# A minibinder for a Mucilaginibacter SCP domain

The binder covers a patch of an SCP domain-containing protein from Mucilaginibacter where a helix runs beside an exposed strand near the end of the chain. The strand offers backbone hydrogen bonds, and the helix a mixture of greasy and polar side chains. Structures and effects on binding all come from computational prediction, and none is measured.

Target sequence: MNPYLLLLTFVLTVGKPKQHLALPHSVHMQAQQVDTSKLAILNLEKNLAGRYFDEDAKPVVLTPDEIEKANLLISEAISQYNADSEKIYKQNLANTKKYPGSVAYDPKIKSPSGYYKQIVAATNAKGEKEVWVNCFCKLDDWRPDNDKSYWRKNIVRVMDGGSCYFNLKINLTTETIIWFKVNGVS

Starting binder, 64 residues: VVVDDDDYVAVTVDVDDPDFVEKYNDLFDLLPYLPGSFSFDYFDKNGKLYTEFRFPKESLRRLR

Backbone model:
Amino acid sequence: MNPYLLLLTFVLTVGKPKQHLALPHSVHMQAQQVDTSKLAILNLEKNLAGRYFDEDAKPVVLTPDEIEKANLLISEAISQYNADSEKIYKQNLANTKKYPGSVAYDPKIKSPSGYYKQIVAATNAKGEKEVWVNCFCKLDDWRPDNDKSYWRKNIVRVMDGGSCYFNLKINLTTETIIWFKVNGVS
Amino acid sequence: VVVDDDDYVAVTVDVDDPDFVEKYNDLFDLLPYLPGSFSFDYFDKNGKLYTEFRFPKESLRRLR
């Protein structure tokens, strides 16, 4: 008889509701250290004052741990969206059955680790840290020149492009998603 | 460049609406005929999923 098997069985039966025994950090985050090759931190005052933050928001610098917390919350938001987007995808599939050979638009965010992220951080009037996160799967389609570094200094704003483009607002202090938006079609 | 919402008509569809499929299809089918139109999906702080369509006011006037 394996005593460790009995202990594992007890743990599974006692504390299983939301956890599903997935350890968020050990499953995913050890390979997801902060990597600036696909991450840009942008200044609040230049790019976003008044659009995504209240007028009285103040710029703030995020620690590496706060960036990691943001990445965890982004992952949760993507998972929630992907699970909920199935209703939209089923409708897109029904529309394409009338036209043999056509491809349904799939609103899921696939391969999120390959996305570029722009982060703007500020404190609100309550002193809470909030971030706006802007994500895109590719760099070069909207640039008029070959400037591969444009996204590091300037907000990438695309109105279509489907799930290649999404953005969200997070309250890091309360660990909540304020809103999450995925681009559609045009 | 910031898109000005005053230039668009916005139509929001709740994904849990009993008529979602019909409303979504009617709006989706307009996109190719109204240049500058686009859609997006979003959820709010309560986790409610929506699809919103935006149609340029100029394109709507030309459709008449």

The binder's third strand pairs with the target strand from F180 to G184, while its first helix and the preceding loop meet the target helix around K87, I88 and Q91. Each round makes substitutions in the baseline, the best binder so far, and is compared with it.

## The pairing strand and the loop before it

Round 1 tries S37K, and the model says it weakens the interface. The binder's S37 sits in a loop and only grazes the target's V185 and S186. With lysine there is no reliable pose, and such light original contacts do not explain why.

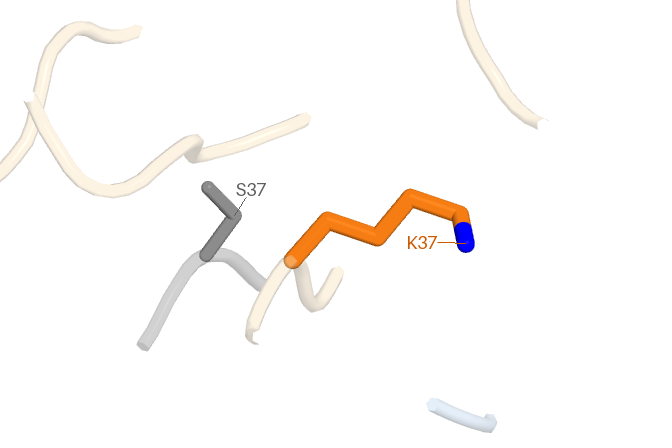
S37K, with no target residue close enough to draw; close-ups show old side chains in gray, new ones in orange and target residues in blue. These views use one predicted model apiece and draw its polar contacts as dashes; the discussion ignores those that don't recur across predictions.

Round 2 is S37W+D41M+Y42F. Predicted call: greatly reduces binding. In the baseline, D41 hydrogen-bonds to the target's Y81 and rests against I88, while Y42 lies against the target's K181. All three replacements are more hydrophobic, and methionine cannot reproduce the aspartate's hydrogen bond. The complex is no longer placed with confidence, but the blame cannot be divided.

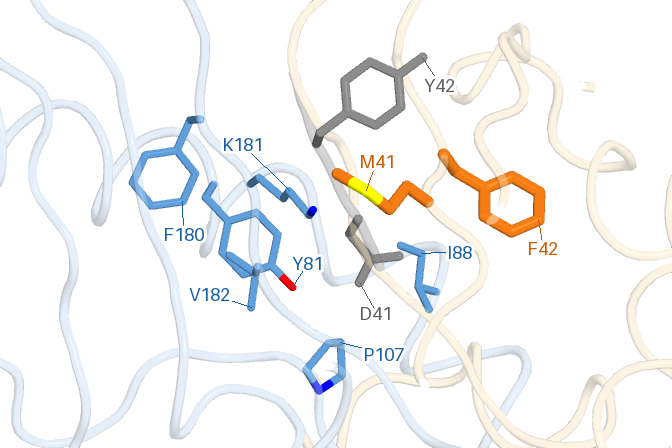
D41M and Y42F, overlaid on the baseline pose near target Y81, I88, K181 and V182.

With V1Y+L31F+F40Y applied in round 3, binding is predicted to fall. The binder's V1 brushes the target's R157, L31 in the first helix meets V185, and F40 in the pairing strand covers K181 and N183. Each side chain grows, so crowding may account for the uncertain pose, though no substitution is tested alone.

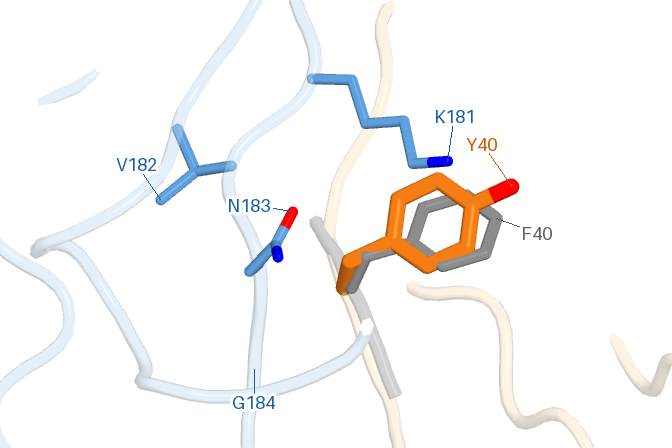
F40Y, overlaid on the baseline pose beside target K181 through G184.

For round 4, the model says S37T weakens the interface. Threonine keeps the hydroxyl and adds only a methyl group, yet no dependable pose emerges. Since lysine also loses, serine may suit the shape of this binder loop in a way its faint target contacts do not reveal.

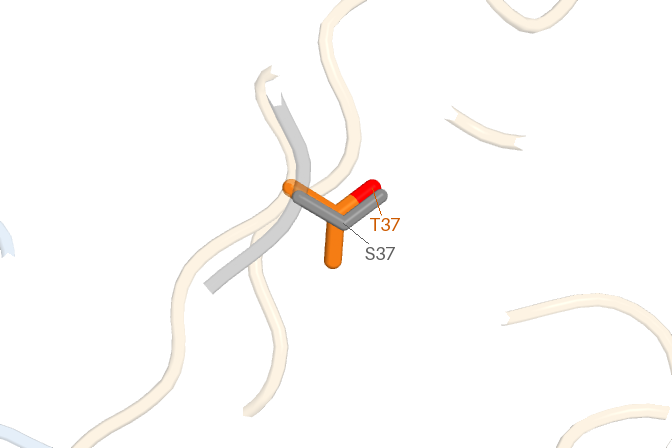
S37T, with no target residue near enough to be drawn.

Round 5 brings D41E, predicted to reduce binding. Glutamate preserves the charge but carries it one carbon farther out, and the docking becomes uncertain. Aspartate reaches the target's Y81 while its backbone pairs with V182, so the longer side chain may be unable to satisfy both.

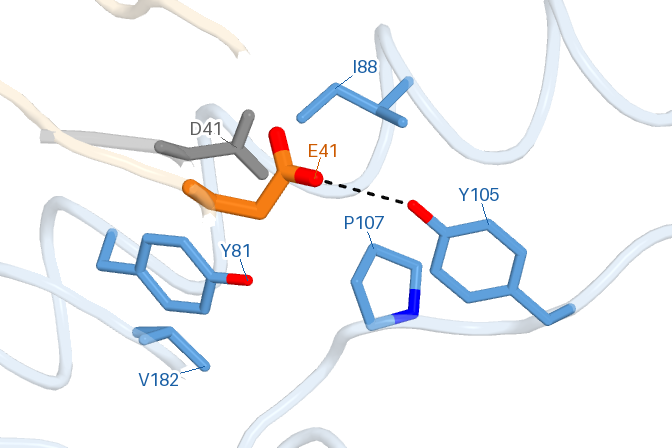
D41E among target Y81, I88, Y105, P107 and V182.

With S39I applied in round 6, predicted binding drops sharply. The binder's S39 pairs backbone to backbone with the target's G184 and V185, and its hydroxyl also bonds to the V185 backbone. Isoleucine leaves no trustworthy pose, plausibly because it puts a branched hydrocarbon where the target offers a polar partner.

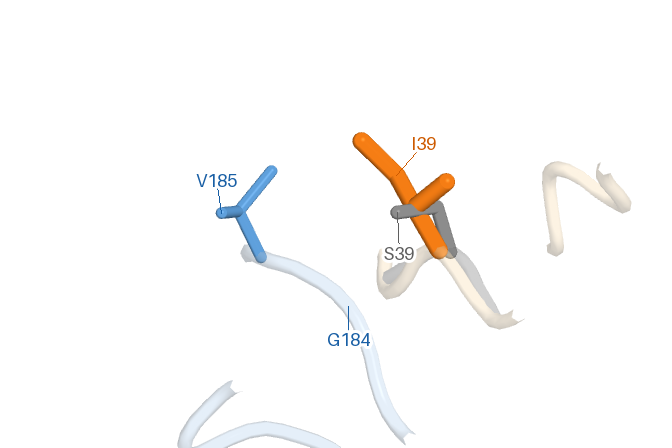
S39I, overlaid on the baseline pose next to target G184 and V185.

## The first helix and the neighboring strand

Round 7 tries Y24K, and the model says it strengthens the interface. Tyrosine in the binder's first helix lies against the target's I88 and Q91 and hydrogen-bonds to N92, whereas lysine only skims I88 and N92.

Other contacts shift too. The binder's L49 gains the target's I88 as F20 loses it, F38 leaves S186, and S39 loses its backbone pairing with V185. The binder's R54 also comes near the target's like-charged K181. These changes do not readily explain the gain, although removing a bulky ring may let the binder settle differently. Y24K joins the baseline.

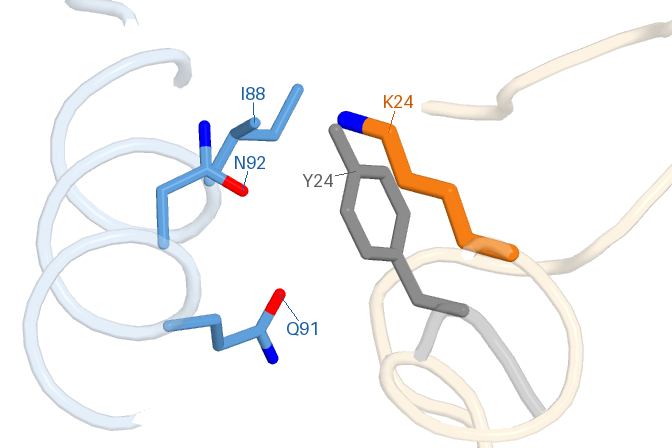
Y24K facing target I88, Q91 and N92.

Round 8 is F20W+Y42F+F43Y. Predicted call: much weaker binding. The binder's F20 rests on the target's Q91 and Y42 on K181, while F43 nestles among the target's A77, Q80, Y81, I177 and F180. A hydroxyl could be awkward in that largely hydrophobic pocket, but the larger ring at 20 or the hydroxyl removed from 42 could also explain why no firm pose is found.

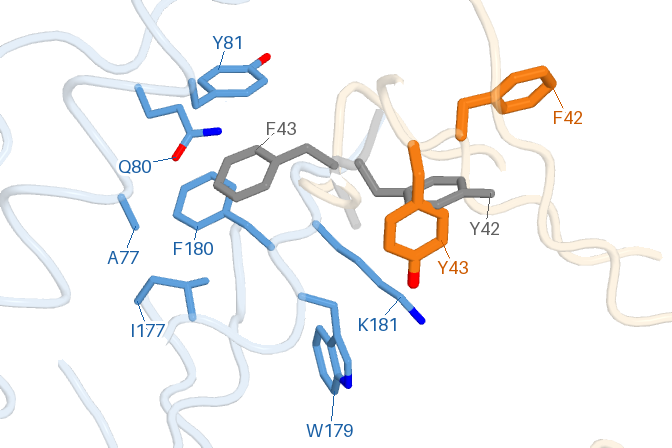
F43Y and Y42F, overlaid on the baseline pose near target A77, Q80, Y81, I177, W179, F180 and K181.

With N25F applied in round 9, binding is expected to be far weaker. The binder's N25 hydrogen-bonds to the target's N95 and touches Y99. Phenylalanine cannot make that bond and needs more room, either of which might explain the loss of a reliable pose.

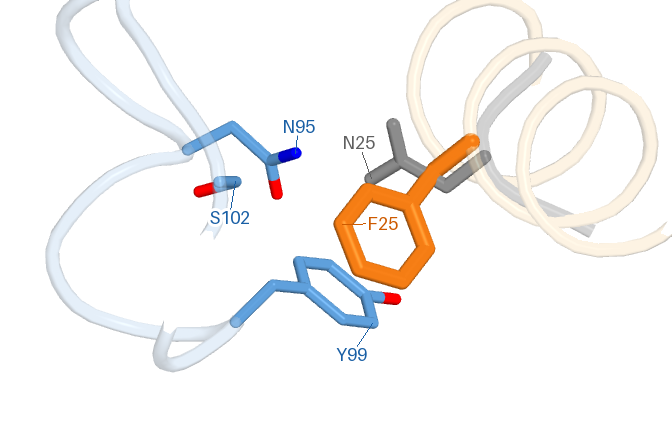
N25F, overlaid on the baseline pose near target N95, Y99 and S102.

In round 10, the model says E22G severely weakens the interface. The binder's E22 has no lasting target contact, so contacts cannot explain why the docking turns uncertain. Glycine generally destabilizes helices and may loosen the one that presents V21, K24 and N25 to the target.

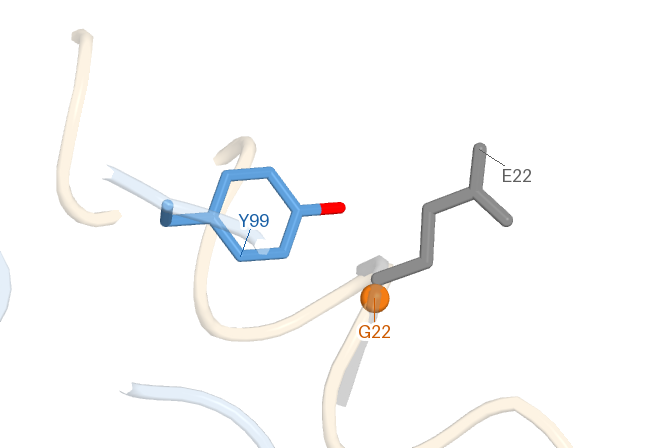
E22G, overlaid on the baseline pose with target Y99 nearby.

## Around the target's Y81 and I88

Round 11 tests D41N, predicted to enhance binding. In the current baseline, D41 touches the target's I88 and pairs with V182 but no longer bonds to Y81. Asparagine keeps those contacts and both hydrogen-bonds to Y81 and lies against it. The binder's K24 also gains a hydrogen bond to the target's N92. A neutral amide of the same length probably tolerates these greasy neighbors better than a carboxylate does. D41N is carried forward.

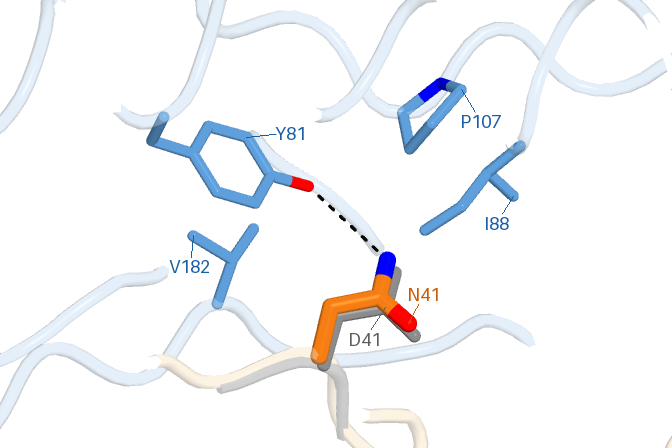
D41N among target Y81, I88, P107 and V182.

With L49F applied in round 12, predicted binding is about the same. Leucine in the binder's fourth strand already covers the target's Y81, D84 and I88. Phenylalanine adds S85, and the binder's K45 comes to rest against the target's I178, but the extra contact brings no clear benefit. The baseline keeps leucine.

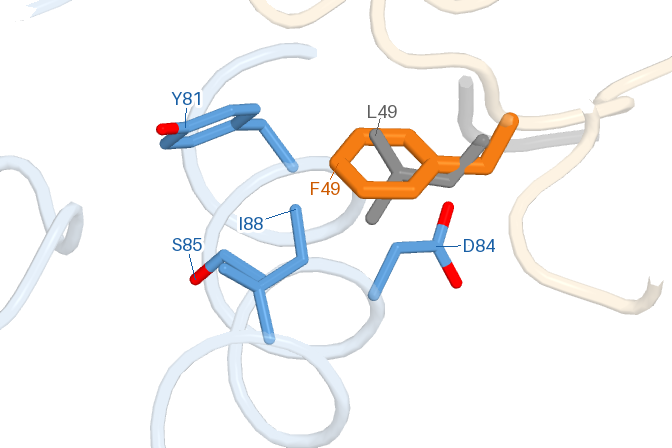
L49F against target Y81, D84, S85 and I88.

For round 13, the model says V15A greatly weakens the interface. From the loop before the binder's first helix, V15 presses against the target's K87 and I88. Alanine yields no convincing pose, perhaps because it gives up that hydrophobic contact and offers nothing in exchange.

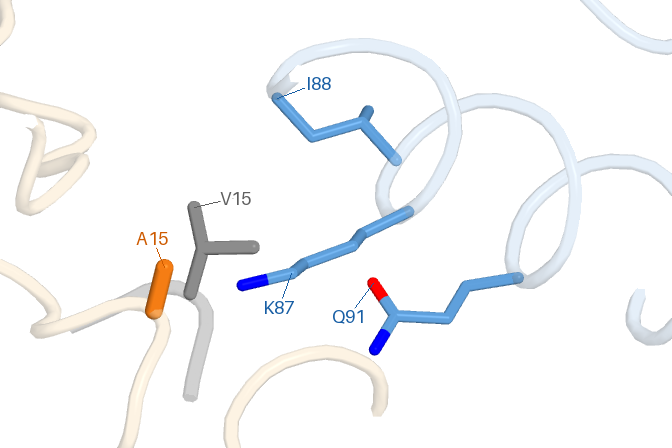
V15A, overlaid on the baseline pose near target K87, I88 and Q91.

Round 14 is N41G. Predicted call: far weaker binding. Glycine could in principle still pair with the target's V182, but it has no side chain for Y81 or I88 and makes a strand more flexible. The pose becomes unreliable, suggesting that backbone pairing alone is insufficient here.

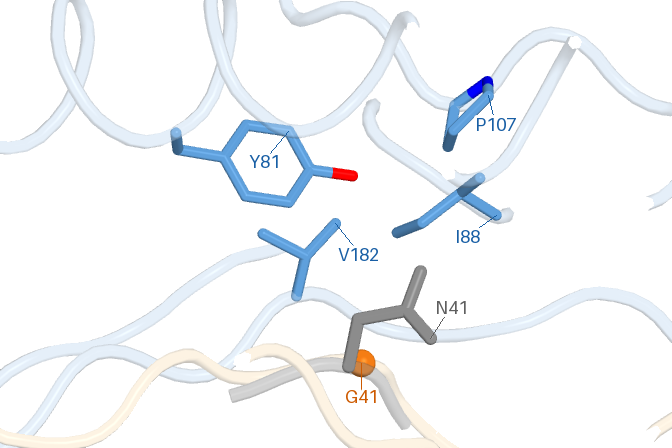
N41G beside target Y81, I88, P107 and V182.

With N41Q applied in round 15, predicted binding falls steeply, and the binder cannot be placed confidently. Glutamine has the same amide as asparagine on a longer stalk. Together with D41E and N41G, this suggests that the space by the target's Y81 needs a side chain of just the length of aspartate or asparagine.

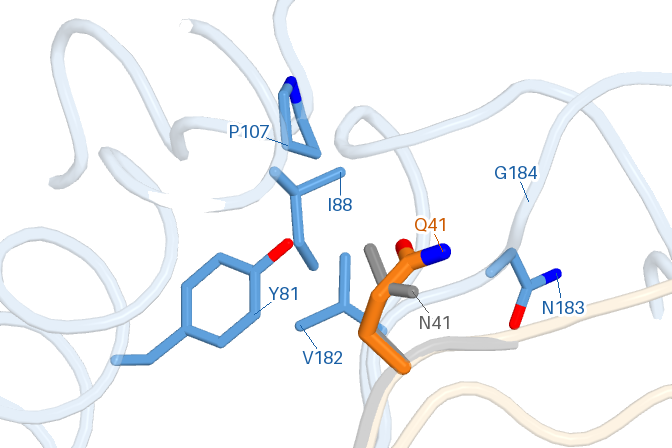
N41Q near target Y81, I88, P107 and V182 through G184.

## The pocket by F180 and surrounding contacts

Round 16 combines V15S+F20Y+F43L, and the model says the interface weakens. Serine at binder position 15 trades nonpolar contact with the target's K87 and I88 for a hydrogen bond to K87, which may partly compensate in a way alanine cannot. Tyrosine at 20 still meets the target's Q91. Leucine at 43 keeps Q80, Y81 and the backbone pairing with F180, but loses side-chain contact with A77, I177 and F180. No single cause is isolated.

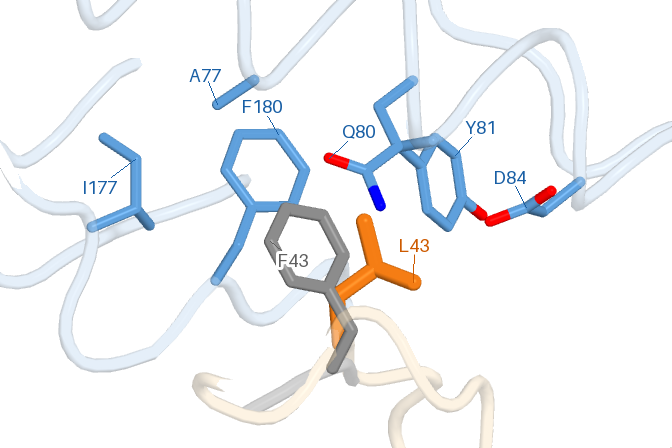
F43L in the variant with V15S and F20Y, among target A77, Q80, Y81, D84, I177 and F180.

Round 17 is V3I+S39N+F43L, predicted to enhance binding. The binder's V3 has a backbone hydrogen bond to the target's R51, whereas I3 makes no persistent contact. N39 keeps the pairing with the target's G184 and adds a hydrogen bond to the V185 backbone, which isoleucine's side chain cannot offer. L43 lies against the target's Q80, Y81 and F180 and retains its backbone pairing, though it misses A77 and I177.

Nearby, the binder's Y42 gains the target's W179 and N41 loses I88. All three substitutions enter the baseline and share the credit. F43L occurs in both a losing and a winning combination, so its own effect is unresolved.

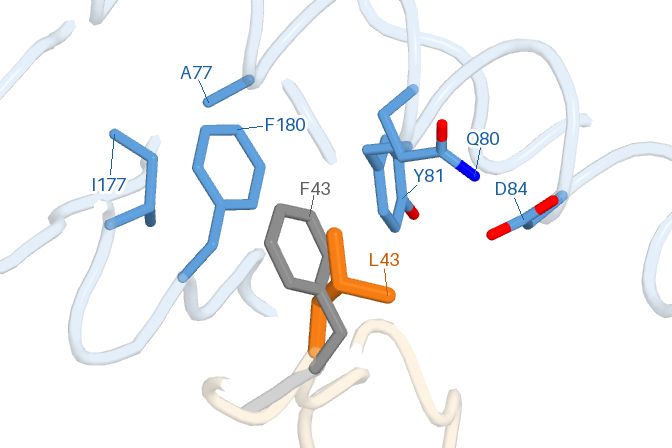
F43L in the variant with V3I and S39N, among target A77, Q80, Y81, D84, I177 and F180.

With F20A+N41R+L43G applied in round 18, binding is expected to be greatly reduced. Alanine removes the ring that meets the target's Q91, arginine puts a long charged chain beside Y81, and glycine empties the pocket by F180. Any of these could explain the absence of a credible pose, and the baseline stands.

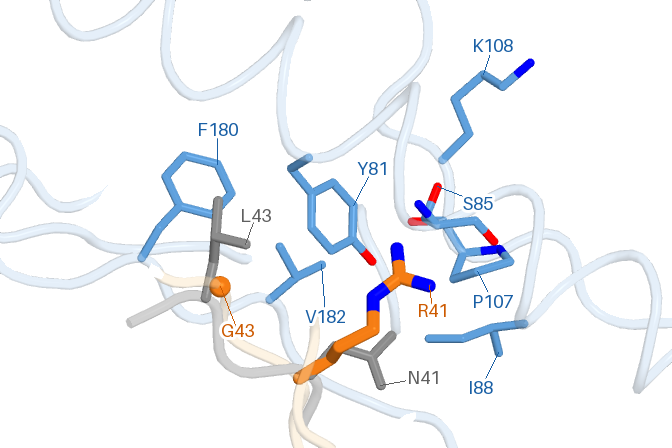
N41R and L43G, overlaid on the baseline pose near target Y81, S85, I88, P107, F180 and V182.

## What the target wants

The best design is the round 17 baseline, V3I+Y24K+S39N+D41N+F43L. Its modelled interface is confident, and it is predicted to bind far better than the starting binder.

Final binder: VVIDDDDYVAVTVDVDDPDFVEKKNDLFDLLPYLPGSFNFNYLDKNGKLYTEFRFPKESLRRLR

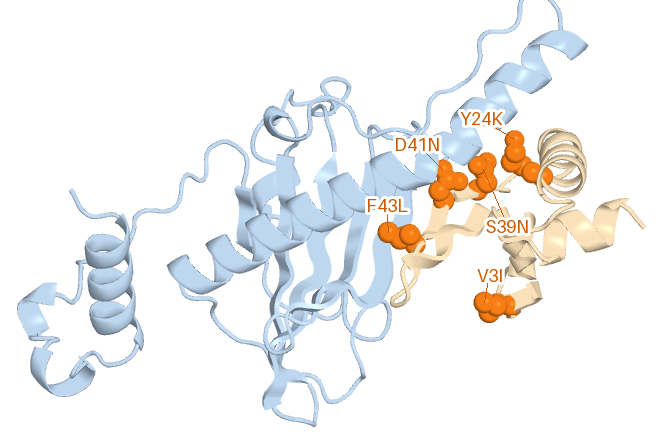
The whole final complex, with the target pale blue, the binder pale orange and side chains that differ from the start as orange spheres.

The predictions favor a binder strand that pairs with the target's F180, V182 and G184 through binder positions 43, 41 and 39. Position 41 does best with asparagine, short and neutral, bonding to the target's Y81. Position 39 suits a small polar side chain that can reach the V185 backbone. Position 43 accepts leucine or phenylalanine in the pocket by Q80, Y81 and F180. Between them, the binder's F40 and Y42 cover the target's W179, K181 and N183, though neither is varied alone.

Along the target helix, the predictions favor valine at binder position 15 against K87 and I88, next to the salt bridge from the binder's D16 to K87. They prefer lysine to tyrosine at 24, facing the target's N92, and asparagine at 25, bonding to N95. The binder's F20 and V21 cover the target's Q91, and leucine is enough at 49.

The modelled results argue against lengthening or removing the side chain at binder position 41, against isoleucine at 39 or phenylalanine at 25, and against trimming 15 to alanine. They also favor keeping S37 and avoiding glycine at 22, even though these positions have little or no contact with the target.